Tuning a nanobody against a Flavobacteriales ACT domain protein

The target was an ACT domain-containing protein from Flavobacteriales, possibly just one domain of it. The site covered strand residues W5, L6, D30, V31, L32, V37, I39, E60 and E61, and loop residues K4, E33, M34, I35, E62 and R63.

Target sequence: MKMKWLISVSQGSIHKVTESLEKKGVKVLDVLEMINVIIVEPDNSLVSEIKAIEGVENVEEERNINI

Starting nanobody, 121 residues: QVQLQESGGGLVQPGGSLRLSCAASGRLSDDYYSSWFRQAPGKEREFVAVASSRSGATFYADSVQGRFTVSRDDAKNTVYLQMNSLKPEDTAVYYCAILELLSSGGQKVYWGQGTQVTVSS

All structures and binding outcomes here were computed, not measured. Numbering runs sequentially along each chain, without an antibody scheme. Every mutation was in the binder, and each design was built on and compared with the best so far, called the reference.

The first design carried Y to K at position 33 and A to P at position 57, and was predicted to underperform the starting reference. In CDR1, Y33 had hydrogen-bonded to target D30 and rested on L32, while A57 in CDR2 lay against target E62. No reliable pose emerged. Lysine might have paired with D30, but probably could not replace the ring's packing.

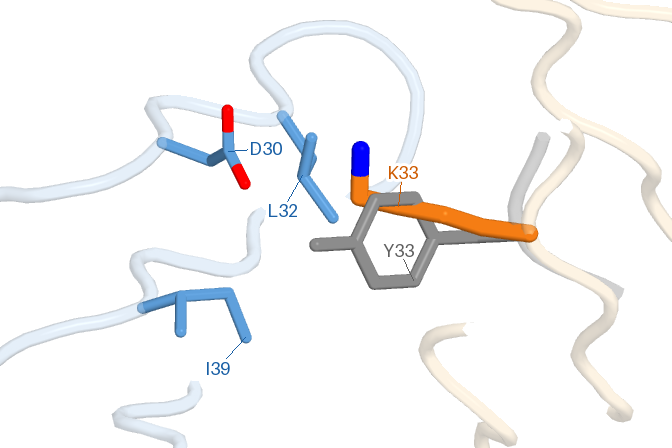
Y to K at position 33, laid onto the earlier pose near target D30, L32 and I39, with the old side chain gray, the new orange and target residues blue. Here and below, any dashes link polar atoms that lie close in one sampled model; a bond that most other predictions lack is treated as absent in the text.

With S to N at position 35 and Q to F at position 107, predicted binding was weaker than the reference's. Binder S35 had grazed target I35, and Q107 in CDR3 had hydrogen-bonded to the backbone of target V31 and E33. The new pose was uncertain, but phenylalanine's side chain cannot make those bonds.

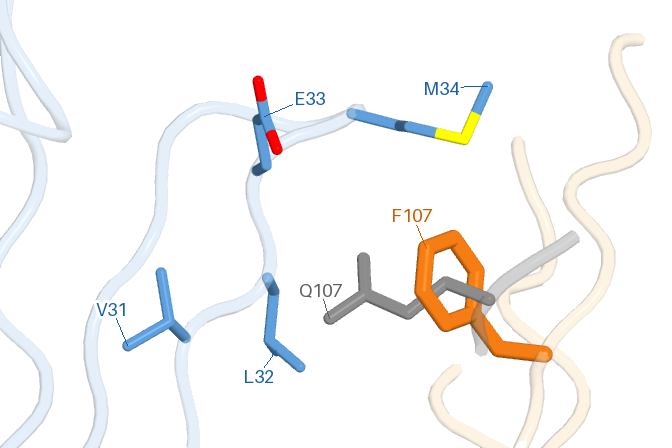
Q to F at position 107, laid onto the earlier pose near target V31, L32, E33 and M34.

F to W at position 59 with V to G at position 109 was strongly favorable for predicted binding, and became the reference. In CDR2, W59 kept phenylalanine's packing on target K4, W5, L6, I39 and E60 through E62, and added a hydrogen bond to K4's backbone, something an indole NH allows. G109 in CDR3 only brushed target M34, while framework W111 now packed on M34 and I35, perhaps using the vacated room. Some contacts went, including Q107's bond to target E33. Neither mutation could be credited alone.

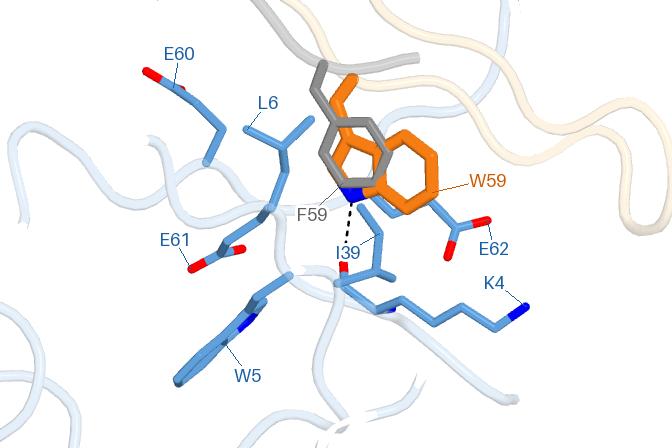
F to W at position 59, with target K4, W5, L6, I39, E60, E61 and E62.

A design with Q to Y at position 107 and G back to V at position 109 fell far short of the reference in predicted binding. Y107 traded the backbone bond to target V31 for packing on L32 and M34, and V109 also lay against M34. The pose changed, suggesting the added bulk did not suit the previous arrangement.

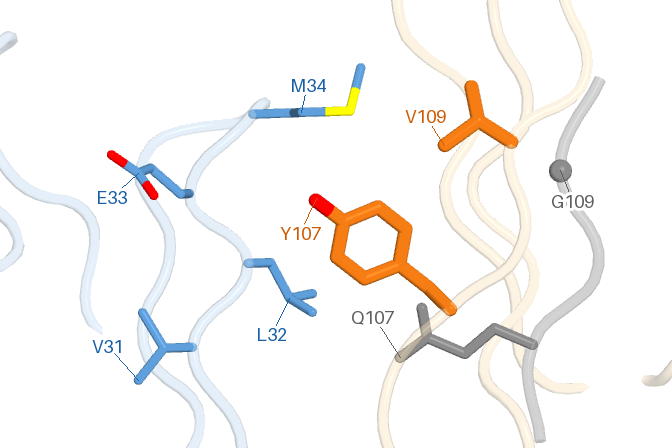
Q to Y at position 107 and G to V at position 109 near target V31 through M34, with the old binder laid onto the new pose.

For L to K at position 101 with Y to K at position 110, both in CDR3, modelled binding was on par with the reference, which stayed. L101 had only skimmed target D30 and L32, whereas K101 formed a salt bridge with D30. Position 110 remained marginal to target M34. The cost of taking the charges out of water may have offset the bridge.

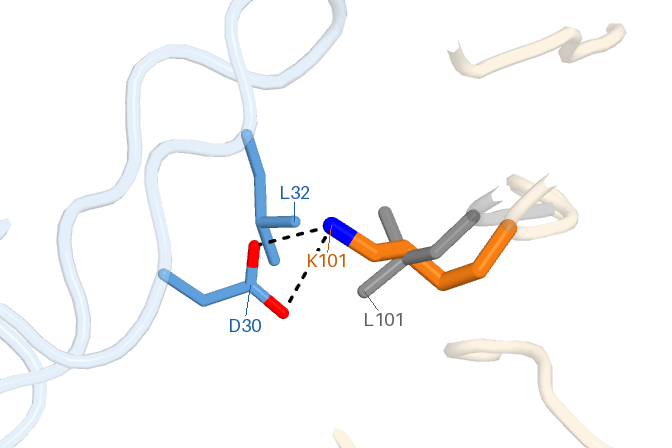
L to K at position 101, with target D30 and L32.

Y to W at position 33 with S to A at position 55 was very unfavorable for predicted binding. W33 still packed on target L32 and I39 but lost tyrosine's hydrogen bond and packing with D30, suggesting that an aromatic ring alone was not enough. Position 55 in CDR2 merely swapped a glancing contact with target K4 for one with N64.

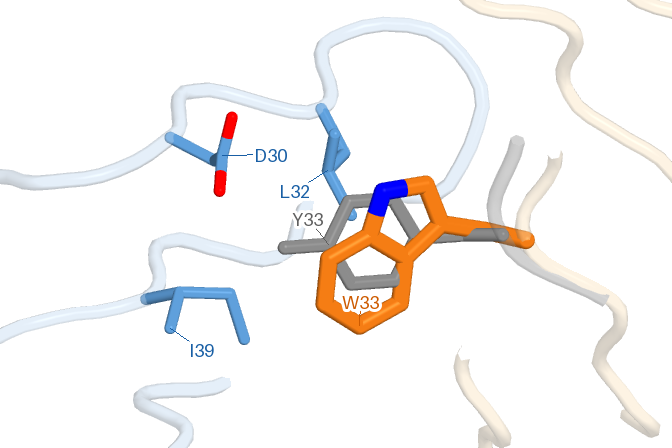
Y to W at position 33, with target D30, L32 and I39.

Carrying S to Q at position 35 and L to Y at position 99, the binder was predicted to underperform the reference badly. L99 in CDR3 had packed on target L32 and M34, with binder S35 near target I35. Two larger side chains may have crowded this hydrophobic patch, though no dependable pose was available to check.

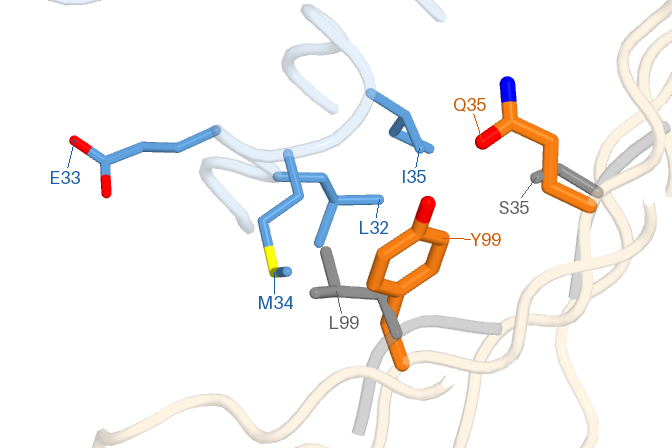
L to Y at position 99 and S to Q at position 35, with target L32, E33, M34 and I35.

With Y to D at position 33 and A to N at position 57, computed binding was much weaker than the reference's. The pose was unresolved, leaving the effect of N57 near target E62 unknown. Aspartate removed the ring from target L32 and I39, and would probably repel D30.

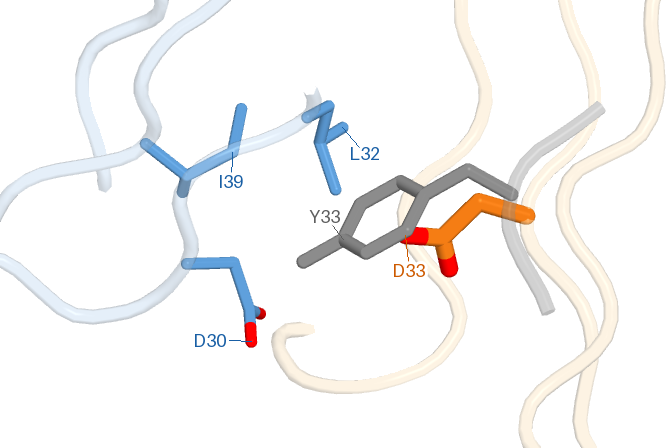
Y to D at position 33, laid onto the earlier pose near target D30, L32 and I39.

V to L at position 50 with L to Y at position 99 was unfavorable for predicted binding. L50 in CDR2 packed on target L6, as valine had. Y99 kept the contacts with target L32 and M34 and added a hydrogen bond to E33's backbone. Elsewhere, binder T58 lost a bond to target R63, and binder E44 approached the like-charged target E57, which may have outweighed that gain.

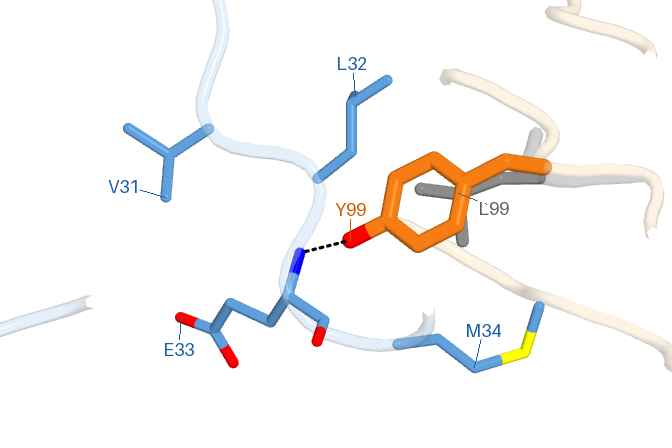
L to Y at position 99, with target V31, L32, E33 and M34.

The design with Y to M at position 33 and W to H at position 59 trailed the reference by a wide predicted margin. No trustworthy pose was found. Methionine lacked the hydroxyl for target D30, and histidine was probably too small to span tryptophan's footprint from target K4 to E62.

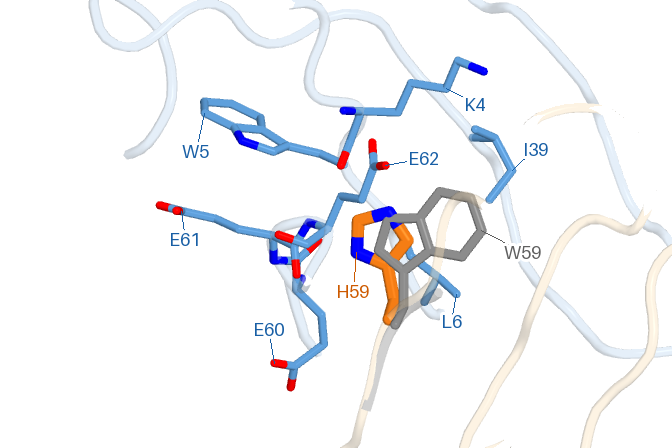
W to H at position 59, laid onto the earlier pose near target K4, W5, L6, I39 and E60 through E62.

For T to W at position 58 with G to L at position 109, expected binding was far weaker than the reference's. T58 in CDR2 had made two hydrogen bonds to the backbone of target R63, one through its own backbone. Tryptophan could have disturbed these, or leucine could have crowded target M34, but the pose was too uncertain to tell.

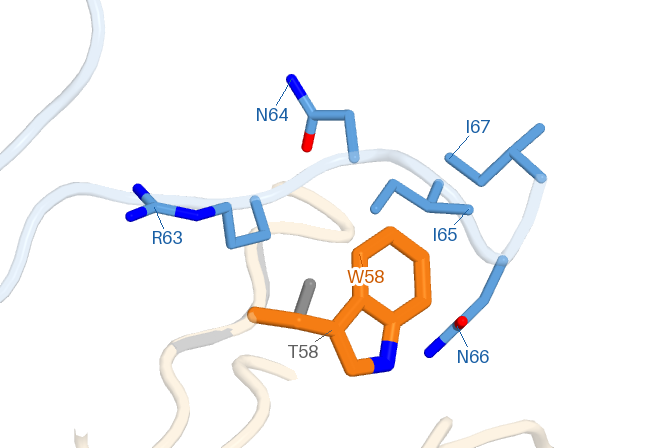
T to W at position 58, with target R63 through I67.

T to P at position 58 with A to K at position 97 was highly unfavorable for predicted binding, and gave no convincing pose. Proline has neither a backbone NH nor a hydroxyl, so it probably disrupted the pairing with target R63. At the base of CDR3, where alanine had grazed target M34 and I35, lysine would put a charge beside hydrophobic residues.

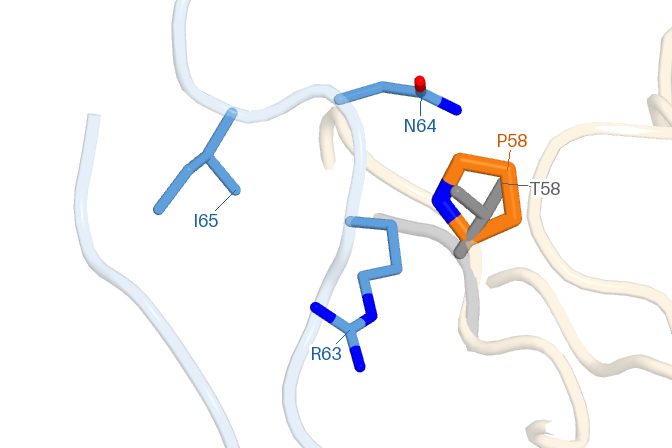
T to P at position 58, with target R63, N64 and I65.

A binder with A to P at position 97 and L to T at position 101 was predicted to do worse than the reference. P97 and L99 both gained packing on target I35, while T101 lost leucine's faint contacts with D30 and L32. The contacts did not clearly explain the decline.

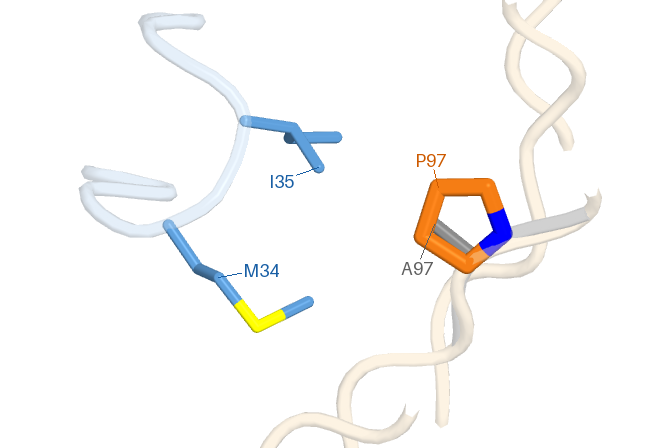
A to P at position 97, with target M34 and I35.

With L to Q at position 101 and G to A at position 109, modelled binding was much weaker than the reference's. Q101 gained a hydrogen bond to target D30. A109 pressed on target M34, and binder W111 lost its packing there. Since position 101 had tolerated lysine, the added methyl at 109 was the likelier cause, though it was not isolated.

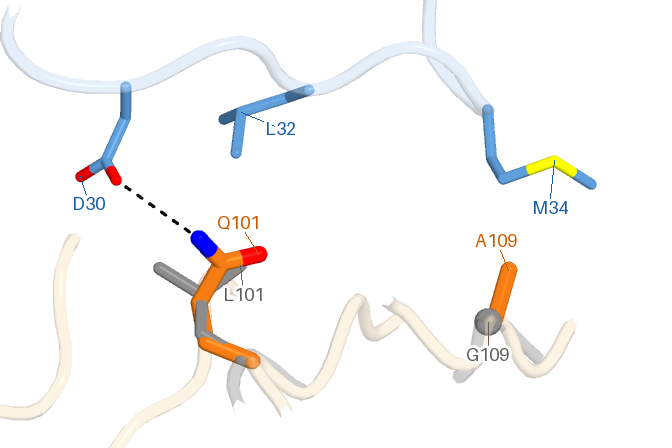
L to Q at position 101 and G to A at position 109, with target D30, L32 and M34.

V to L at position 50 with L to I at position 99 was favorable for predicted binding, and both were carried forward. L50 now reached target L32 as well as L6, and I99 added target I35 to L32 and M34. The earlier L50 design differed only in having Y99, so the predictions preferred isoleucine to tyrosine there, probably because its compact, branched shape fitted this patch.

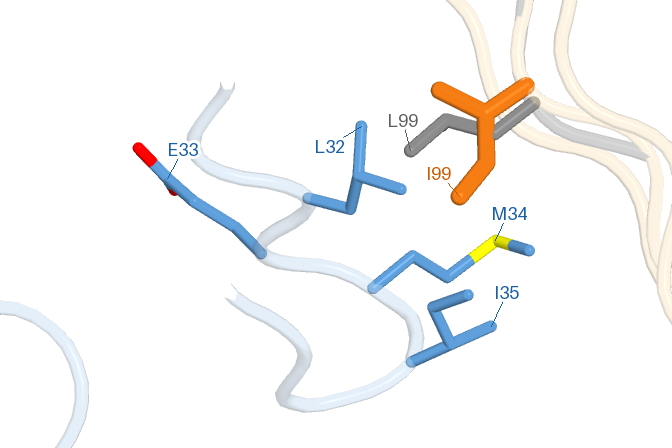
L to I at position 99, with target L32, E33, M34 and I35.

The design carrying S to D at position 55 and T to D at position 58 outperformed that reference in predicted binding and replaced it. D55 turned a faint contact with target K4 into a salt bridge. D58 kept the backbone pairing with target R63, trading threonine's other hydrogen bond for packing and a salt bridge. Both acids complemented basic residues, though their separate contributions were unknown.

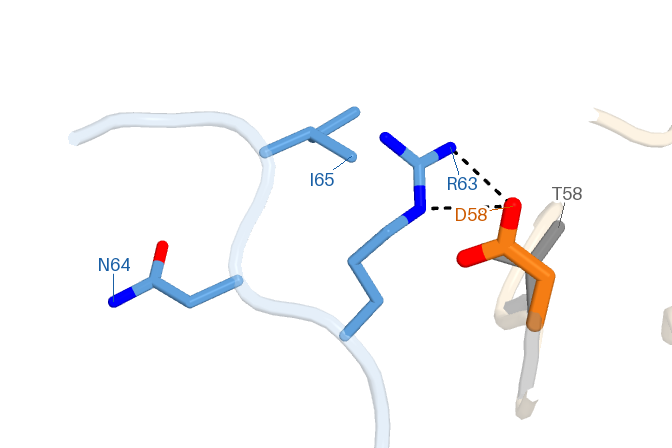
T to D at position 58, with target R63, N64 and I65.

For Y to N at position 33 with S to A at position 35, predicted binding was far weaker than the reference's. N33 only brushed target L32, giving up tyrosine's hydrogen bond to D30 and its packing on D30, L32 and I39. A35 grazed target I35 just as serine had, making the missing tyrosine the more plausible cause.

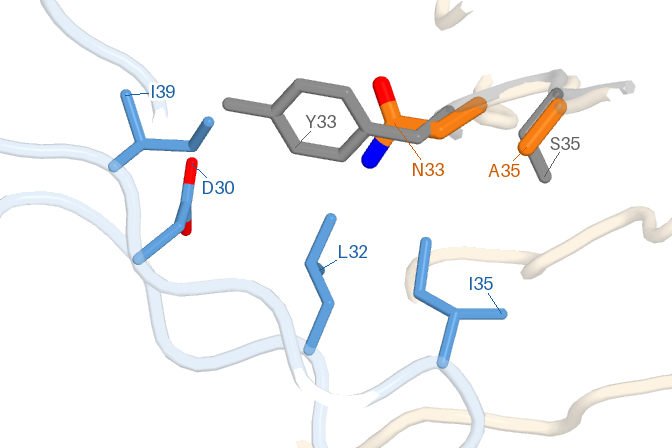
Y to N at position 33, with target D30, L32, I35 and I39.

The best design overall carried L50, D55, D58, W59, I99 and G109. It had a confidently modelled interface and was predicted to bind far better than the start.

Final sequence: QVQLQESGGGLVQPGGSLRLSCAASGRLSDDYYSSWFRQAPGKEREFVALASSRDGADWYADSVQGRFTVSRDDAKNTVYLQMNSLKPEDTAVYYCAIIELLSSGGQKGYWGQGTQVTVSS

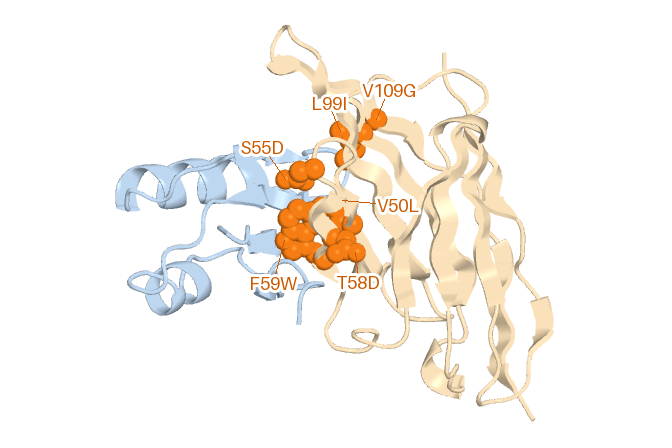
The whole final complex, with the target pale blue, the binder pale orange and side chains that differ from the start as orange spheres.

For this target, the predictions favored tyrosine at binder position 33, bonding to target D30 while covering L32 and I39, and tryptophan at 59, spanning target K4, L6, I39 and E60 through E62. They favored aliphatic side chains at 50 and 99, alongside framework F37, F47 and W111, against the hydrophobic target residues L6, L32, M34 and I35. Aspartates at 55 and 58 suited target K4 and R63, and glutamine at 107 reached V31's backbone.

The predictions argued against replacing Y33, adding a side chain at 109, putting aromatics at 99 or 107, or using proline or tryptophan at 58. Extra polar contacts to target D30 from position 101 brought no evident gain. Because mutations always came in pairs, most of these preferences remain inferences.